# Editing a nanobody against a DUF3486 family protein

The nanobody covers a largely helical surface of its target, a DUF3486 family protein from Burkholderiales. Nonpolar leucine, valine and methionine side chains lie there beside charged arginines and aspartates. All structures here are computed, and each effect on binding reflects a prediction model's assessment of the interface, not a measurement.

Target sequence: MDAPALPPDEVGPQLEGKAKAIGDLDSLVQALLTALPASKPWQRQLRMHLADVDRVSQVLRLVVAMGRSEQEVNQAAGELLAAMRAAKASVNGGRADMGTKAAASLGFNLAQKVVASLSK

Starting nanobody: QVQLVESGGGLVQAGGSLRLSCAASGRLDSSYIVGWFRQAPGKEREIVGAILSPGGRTYYADSVRGRVTISRDYAQNTVYLQMNSLKPEDTAVYYCAALRRGYGFRYSSPSDDLYWGQGTQVTVSS

Predicted starting complex, target first:
């Protein structure tokens, strides 16, 4: 039995745009995880949510790069948005500094862009 | 550059176990996410699971959750897929893929960050 064909090796604008949207979010999440200490309970909670965002975003990158079905991509994208919404909610109105709250809001906006880029 | 070779496939009866290996010839350090995919005849390729860096967190598709474990050995430059309680529907060619974690806006060429092998056949008989 012949091996199944791998995804096309063409690097089109669509794949590049999807990779960029996911990469922008990944860059922000990694920056937050690097800068955020774990000494306070709210910091540890936010780090938990960001770790979930990181996990789903990396799975999503793999799924997109491997040319997976629209259903699998959309499910992972929805999980990504939900994880980032939880991260934002965990710092809203709480003890986080304004910079951290703004970064979480930016993260949620980037997650929305990822979902939009994958739905077209 | 990373070259990946899957091994460990074969014929096994339902209920049996297999361990697949994904050996890398280049550095497969903590900057790489490694995933396992499979494609059954006449079906689209689907994710089986992945092991993330750093920290070794894992992800498993619902169809295999509880029956598979992915582990990573940095010293051996190898990622493993342990499959238990195998079913005929697990019959497929299994591929590993490695994706380098991005550098923010430096995702200008995703194909340079993604590597995958030629696959190993797993056949589960009833």
């Amino acid at each position: 039995m012949d091996a199944p064909a791998l995804p096309p090796d063409e690097v089109g604008p669509q794949l590049e745009g999807k990779a960029k949207a996911i990469g922008d979010l990944d860059s922000l999440v990694q920056a937050l995880l690097t800068a955020l200490p774990a000494s306070k309970p709210w910091q540890r909670q936010l780090r938990m949510h960001l770790a979930d965002v990181d996990r789903v975003s990396q799975v999503l990158r793999l799924v997109v790069a491997m040319g997976r079905s629209e259903q699998e991509v959309n499910q992972a994208a929805g999980e990504l948005l939900a994880a980032m919404r939880a991260a934002k909610a965990s710092v809203n109105g709480g003890r986080a500094d304004m910079g951290t709250k703004a970064a979480a809001s930016l993260g949620f906006n980037l997650a929305q862009k990822v979902v939009a880029s994958l739905s077209k | 550059q990373v070259q990946l070779v899957e091994s460990g496939g074969g014929l096994v009866q339902a209920g049996g176990s297999l361990r697949l290996s994904c050996a890398a010839s280049g550095r497969l350090d903590s900057s790489y996410i490694v995933g396992w995919f499979r494609q059954a005849p006449g079906k689209e390729r689907e994710i089986v699971g992945a092991i993330l860096s750093p920290g070794g967190r894992t992800y498993y598709a619902d169809s295999v959750r509880g029956r598979v474990t992915i582990s990573r050995d940095y010293a051996q430059n190898t990622v493993y897929l342990q499959m238990n309680s195998l079913k005929p529907e697990d019959t497929a060619v299994y591929y590993c893929a490695a994706l380098r974690r991005g550098y923010g806006f430096r995702y200008s060429s995703p194909s340079d960050d993604l590597y995958w092998g030629q696959g190993t056949q797993v056949t589960v008989s009833s």

Numbering is sequential along each chain and follows no antibody scheme. Each candidate edits the best nanobody so far, called the reference, and is compared with it. Target residues are labelled as such; all others belong to the binder.

## 1. Leu52→Arg/Arg57→Phe

Predicted affinity falls with the CDR2 edits Leu52→Arg/Arg57→Phe. Arg52 trades leucine's packing against target Arg55 and Gln58 for a salt bridge to target Asp54. Phe57 takes over that packing but loses arginine's hydrogen bond to the backbone of target Ala51. The original arrangement of charged and nonpolar groups apparently fits better.

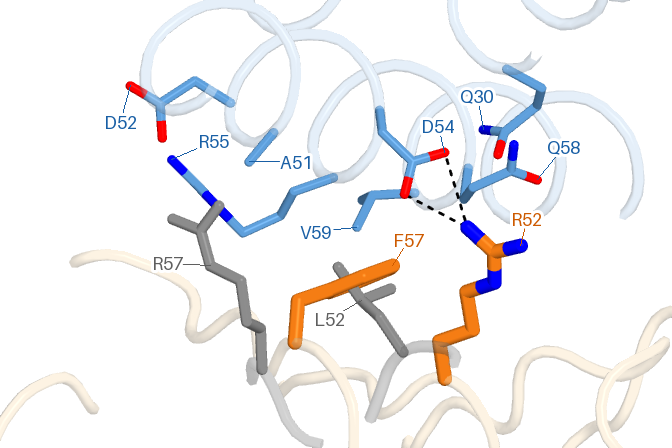
Leu52→Arg/Arg57→Phe, with old side chains in gray, new ones in orange, and target residues including Ala51, Asp54, Arg55 and Gln58 in blue. These views use one predicted model apiece and draw its polar contacts as dashes; some don't hold up in repeat predictions, and the text doesn't count them.

## 2. Tyr107→Asn

With Tyr107→Asn in CDR3, predicted affinity rises, and the candidate becomes the reference. The tyrosine lies against target Ala19, Gly23 and Arg61 and hydrogen-bonds to target Asp26 and Arg61, whereas asparagine has no lasting contact. Those losses do not explain the gain, which may be indirect: Arg45 adds a hydrogen bond to the backbone of target Met66, and Arg101 reaches target Gln30.

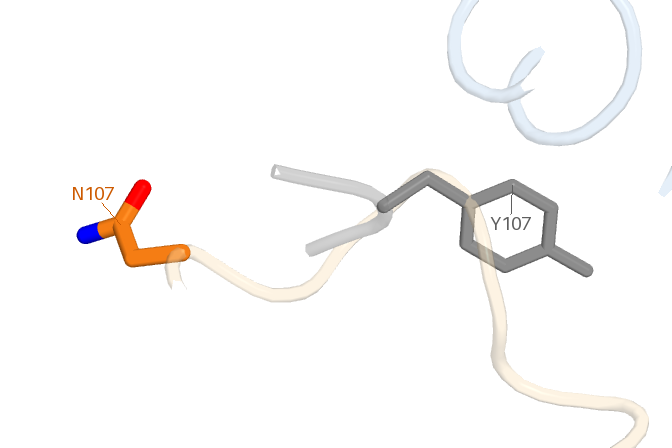
Tyr107→Asn, with the old binder overlaid on the new pose and no target residue near enough to draw.

## 3. Ile33→Asn/Ala97→Tyr

Combining Ile33→Asn in CDR1 with Ala97→Tyr in CDR3 reduces predicted binding. Asn33 hydrogen-bonds to target Gln58, replacing isoleucine's packing against target Gln58 and Leu62. Position 97 moves from target Met66 to Leu62, the pose shifts, and Ser53 loses its backbone hydrogen bond to target Gln58. The bulky tyrosine may displace the binder, though neither edit is tested alone.

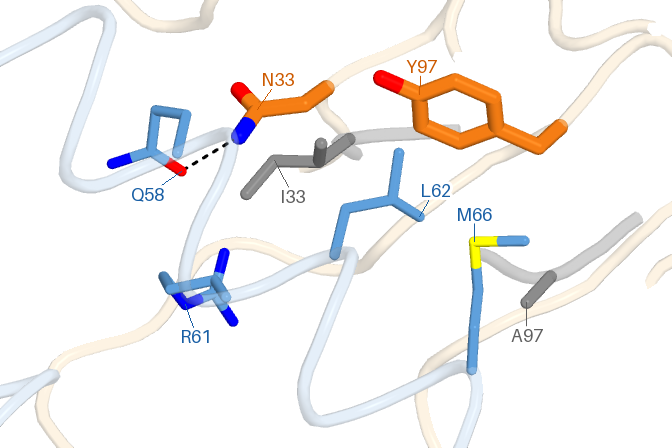
Ile33→Asn/Ala97→Tyr beside target Gln58, Arg61, Leu62 and Met66.

## 4. Gly35→Lys/Tyr103→Lys

The modelled interface deteriorates sharply with Gly35→Lys/Tyr103→Lys. In the reference, Gly35 of CDR1 just brushes target Leu62, and Tyr103 of CDR3 has no stable partner. The candidate cannot be placed reliably, so its contacts are unknown. A long, charged side chain at position 35 plausibly fits poorly beside the target leucine.

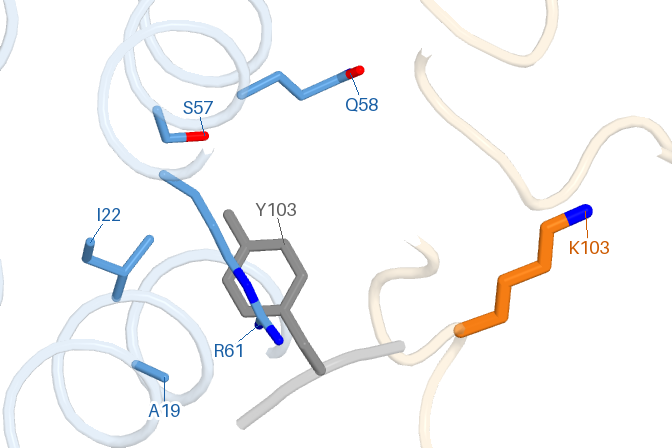
Tyr103→Lys, with the candidate overlaid on the earlier pose, near target Ala19, Ile22, Gln58 and Arg61.

## 5. Tyr59→Met/Leu99→Tyr

Tyr59→Met in CDR2 and Leu99→Tyr in CDR3 leave predicted binding essentially unchanged, and neither is kept. Met59 still rests on target Val59, and Tyr99 retains leucine's contacts with target Arg61 and Leu62. Both sites seem to accept different side chains that supply a packing surface.

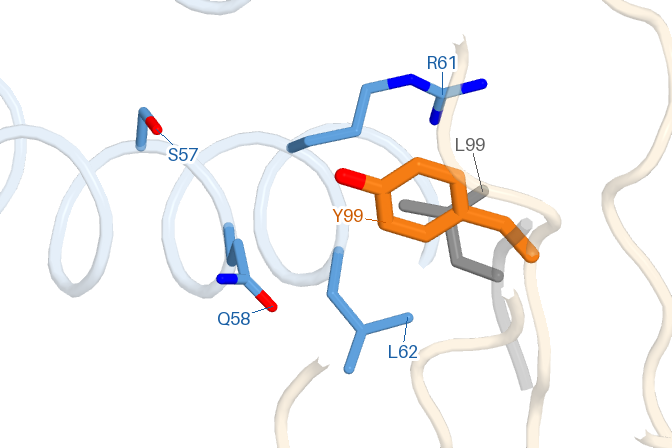
Leu99→Tyr beside target Ser57, Gln58, Arg61 and Leu62.

## 6. Tyr103→Val/Gly104→Thr

Computed binding holds about level after the CDR3 edits Tyr103→Val/Gly104→Thr, so the reference stays. Gly104 only grazes target Gly23, and neither new side chain settles on the target, which probably explains the indifference. Framework Ile47 gains contact with target Glu72 without evident benefit.

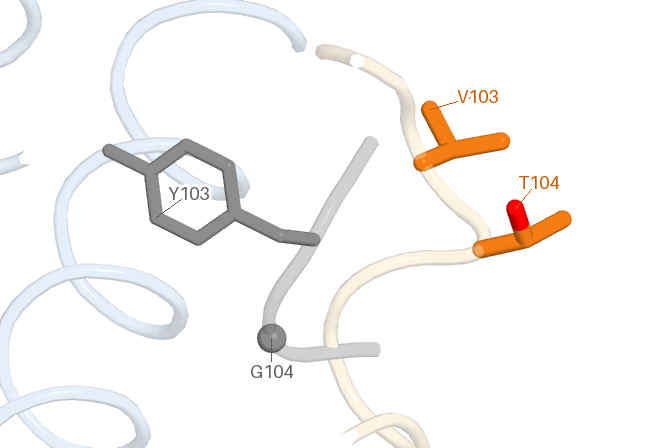
Tyr103→Val/Gly104→Thr, with the old binder overlaid on the new pose and no target residue within drawing range.

## 7. Gly104→Tyr/Ser108→Pro

The CDR3 pair Gly104→Tyr/Ser108→Pro gives higher predicted affinity and is carried forward. Tyr104 packs against target Ala19, offering a surface that glycine lacks. Phe105 also reaches target Ile22, and Glu44 hydrogen-bonds to target Ser69, although Arg45 approaches the similarly charged target Arg68. Pro108, like the serine, has no steady contact but might stiffen the loop. Either edit could be responsible.

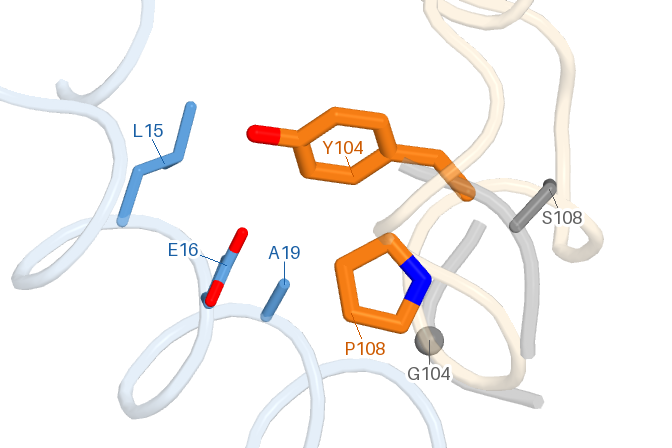
Gly104→Tyr/Ser108→Pro, with the old binder overlaid on the new pose, near target Leu15, Glu16 and Ala19.

## 8. Ile33→His

Predicted affinity falls steeply with the single CDR1 edit Ile33→His. Isoleucine sits against target Gln58 and Leu62, while the histidine candidate has no dependable pose. A flat, polar ring is presumably a poor substitute for the branched hydrocarbon in this space.

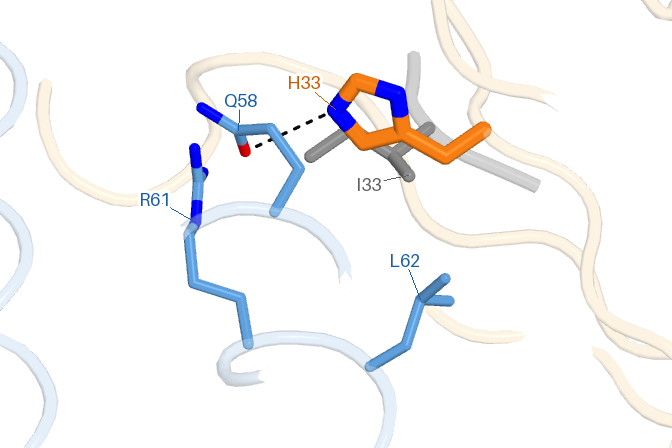
Ile33→His beside target Gln58, Arg61 and Leu62.

## 9. Gly102→Asn/Arg106→Tyr

With Gly102→Asn/Arg106→Tyr in CDR3, the modelled interface improves, giving a new reference. Arg106 only skims target Ser27, whereas Tyr106 lies against target Leu15 and Glu16. Position 102 goes from no stable contact to a marginal one with target Arg61.

The pose shifts, and Phe105 gains target Lys18 and Leu60. In this reference, Tyr104 occupies much of the patch originally held by Tyr107 and hydrogen-bonds to target Asp26. Broader burial of the three consecutive aromatic rings is a likely reason for the gain, though the two edits cannot be separated.

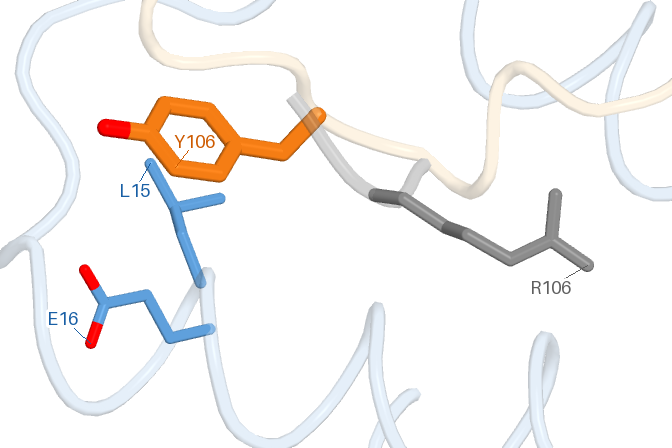
Arg106→Tyr, with the old binder overlaid on the new pose, beside target Leu15 and Glu16.

## 10. Leu52→Ile/Tyr104→Arg

Computed binding goes down with Leu52→Ile/Tyr104→Arg. Ile52 preserves the packing against target Arg55 and Gln58. Arg104, however, gives up the tyrosine's contacts with target Ala19, Ile22, Gly23, Asp26 and Arg61, forming no salt bridge in return, and the pose shifts. Loss of the ring is the likelier cause, although the nearby Ser53 and Arg57 also lose polar contacts around the edit in CDR2.

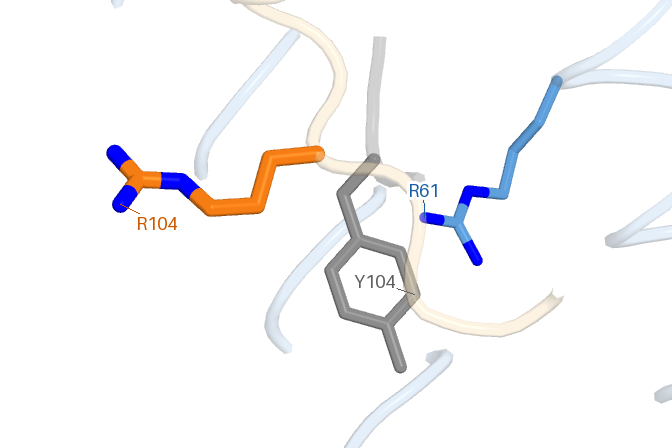
Tyr104→Arg, with the old binder overlaid on the new pose, near target Arg61.

## 11. Ala50→Gly/Arg57→Asn

After Ala50→Gly/Arg57→Asn in CDR2, predicted affinity is much lower. Arg57 in the reference forms a salt bridge with target Asp54 and a hydrogen bond to the backbone of target Ala51; the shorter, neutral asparagine makes neither. Gly50 loses a slight contact with target Leu62 and may also loosen the backbone.

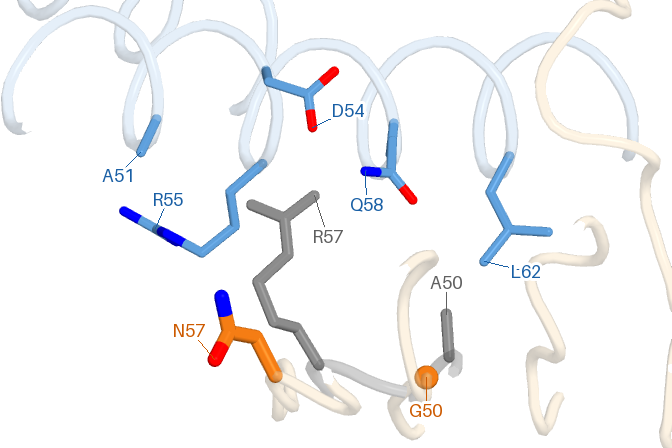
Ala50→Gly/Arg57→Asn near target Ala51, Asp54, Arg55, Gln58 and Leu62.

## 12. Ile33→Ser/Arg57→Ser

Predicted binding is reduced by Ile33→Ser/Arg57→Ser. Ser33 exchanges packing against target Gln58 for a hydrogen bond to it. Ser57 merely grazes target Arg55, leaving the links to target Ala51 and Asp54 broken, and Tyr104 and Phe105 lose some packing. The result again suggests that position 57 needs arginine's reach and charge.

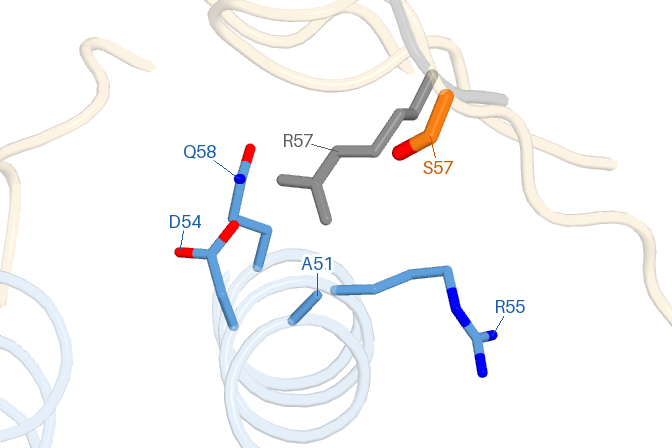
Arg57→Ser beside target Ala51, Asp54, Arg55 and Gln58.

## 13. Leu99→Ile/Asn102→Gln

The CDR3 edits Leu99→Ile/Asn102→Gln leave predicted affinity about the same and are not retained. Ile99 keeps target Arg61 and Leu62 but releases target Ala65, which Tyr103 picks up. Gln102 loses only a faint contact with target Arg61. These conservative changes appear to redistribute packing at little cost.

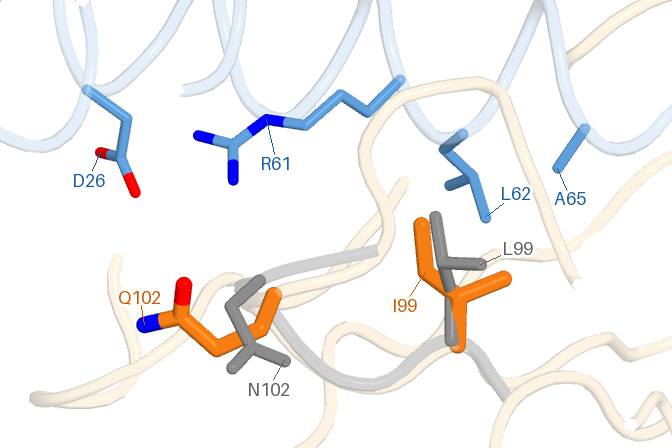
Leu99→Ile/Asn102→Gln near target Asp26, Arg61, Leu62 and Ala65.

## 14. Tyr59→Val/Asn102→Tyr

The modelled interface deteriorates with Tyr59→Val/Asn102→Tyr. The binder's new valine still meets target Val59 and adds target Arg55, while Tyr102 only brushes target Asp26 and Arg61. The cost may lie in the accompanying shift in pose: Arg57 loses its bonds to target Ala51 and Asp54 and sits near the positive target Arg55.

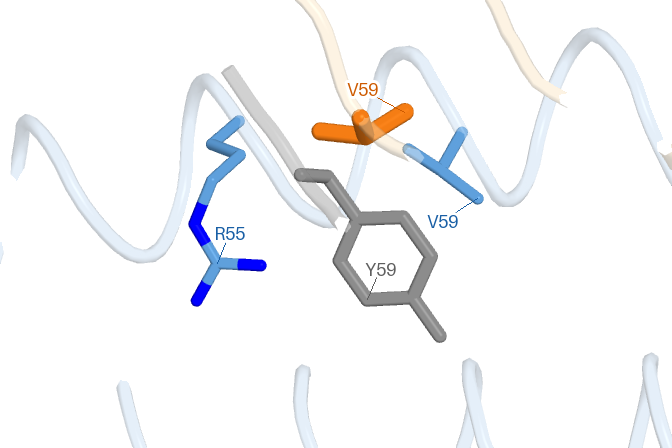
Binder Tyr59→Val beside target Arg55 and Val59.

## 15. Ile33→Ser/Ser53→Pro

With Ile33→Ser in CDR1 and Ser53→Pro in CDR2, predicted binding is effectively unchanged, and the reference stands. Where isoleucine packs against target Gln58, Ser33 hydrogen-bonds to it and contacts target Leu62. Pro53 preserves the backbone hydrogen bond to target Gln58. Tolerance of Ser33 here points toward Arg57→Ser as the liability in candidate 12, unless proline is compensating.

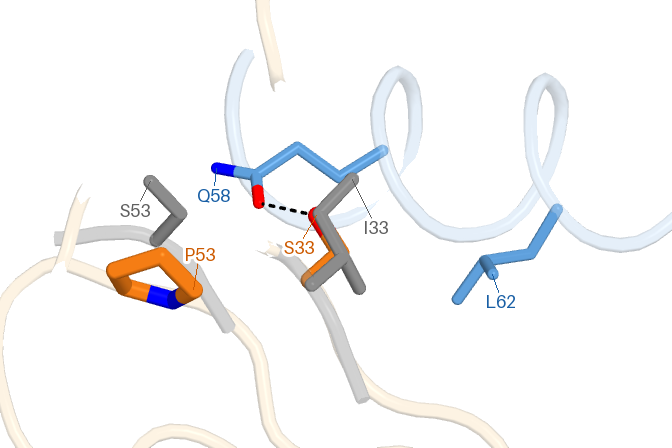
Ile33→Ser/Ser53→Pro beside target Gln58 and Leu62.

## 16. Gly35→Phe/Asn102→Gln

Gly35→Phe/Asn102→Gln sends computed binding far down. The original residues touch target Leu62 and Arg61, respectively, only lightly, yet the candidate has no credible placement. Because Gln102 is tolerated in candidate 13, Phe35 is the likelier cause. Together with the lysine in candidate 4, this suggests that position 35 lacks room for bulk, whether charged or nonpolar.

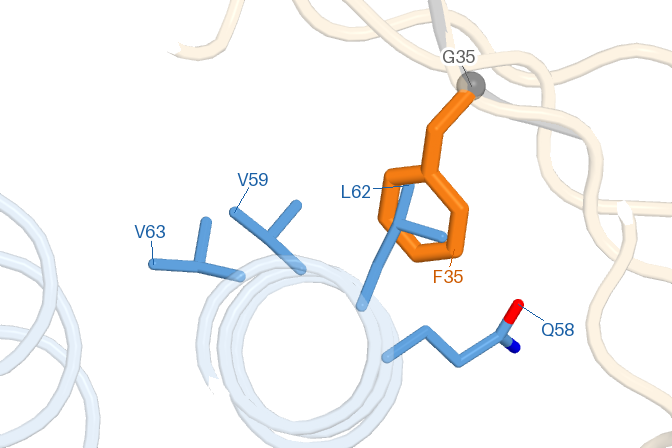
Gly35→Phe, with the candidate overlaid on the earlier pose, near target Gln58, Val59, Leu62 and Val63.

## 17. Arg57→Pro

On its own, Arg57→Pro greatly lowers predicted affinity. Proline packs against target Arg55 but cannot reproduce arginine's bonds to target Ala51 and Asp54. The pose shifts, Ser53 loses its hydrogen bond to target Gln58, and Arg101 loses its salt bridge to target Asp26. This isolates position 57, although proline's backbone constraint may add to the cost of removing arginine.

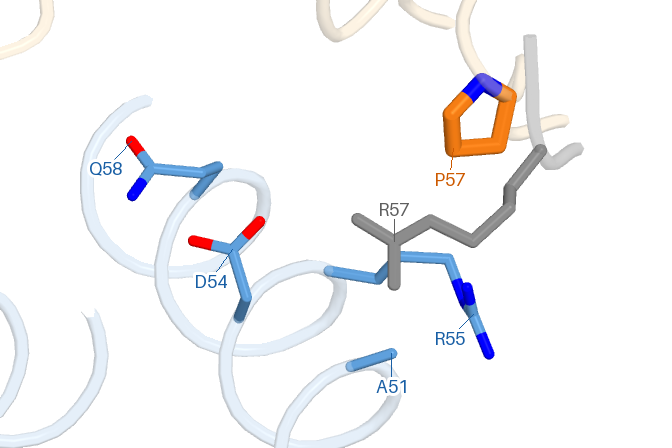
Arg57→Pro beside target Ala51, Asp54, Arg55 and Gln58.

## The final design

The best design overall is candidate 9, carrying Gly102→Asn/Gly104→Tyr/Arg106→Tyr/Tyr107→Asn/Ser108→Pro, all in CDR3. Its predicted affinity is far higher than that of the starting nanobody, and its interface is modelled with confidence.

Final sequence: QVQLVESGGGLVQAGGSLRLSCAASGRLDSSYIVGWFRQAPGKEREIVGAILSPGGRTYYADSVRGRVTISRDYAQNTVYLQMNSLKPEDTAVYYCAALRRNYYFYNPSPSDDLYWGQGTQVTVSS

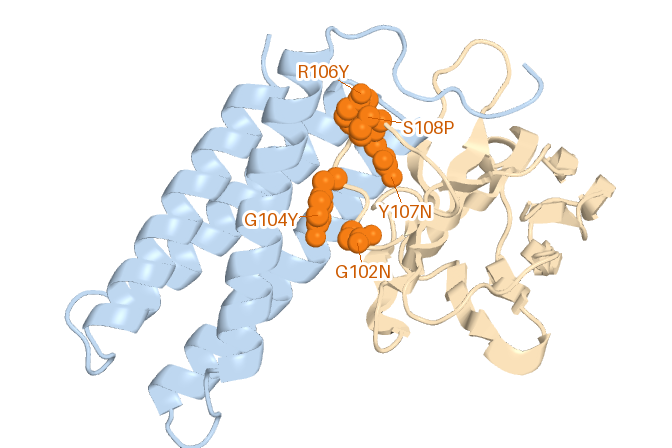
The final complex, with the target in pale blue, the binder in pale orange and side chains that differ from the start as orange spheres.

## What this target wants from a binder

The predictions favor aromatic side chains at positions 104 to 106. Tyr104 covers target Ala19, Ile22 and Gly23 and hydrogen-bonds to target Asp26. Phe105 meets a nonpolar patch including target Ile22, Leu60, Val64, Val114 and Leu118, and Tyr106 covers target Leu15 and Glu16. Placement seems to matter, since asparagine is preferred over the starting tyrosine at 107.

The favored models answer the target's aspartates with long, positive side chains. Arg57 pairs with target Asp54, and every candidate replacing it has lower predicted affinity. Arg101, never edited, bridges target Asp26 and Asp54. Nonpolar packing completes the interface: Ile33 and Leu52 meet target Gln58, while Phe37, Ala97, Leu99 and Trp116 cover the area around target Leu62 and Met66. Some latitude exists, with Met59, Tyr99, Ile99 and Ser33 each tolerated in a paired edit.

The predictions argue against histidine at 33 and against replacing Arg57. On the less direct evidence of paired edits, they also disfavor bulk at 35, arginine at 104 and possibly tyrosine at 97.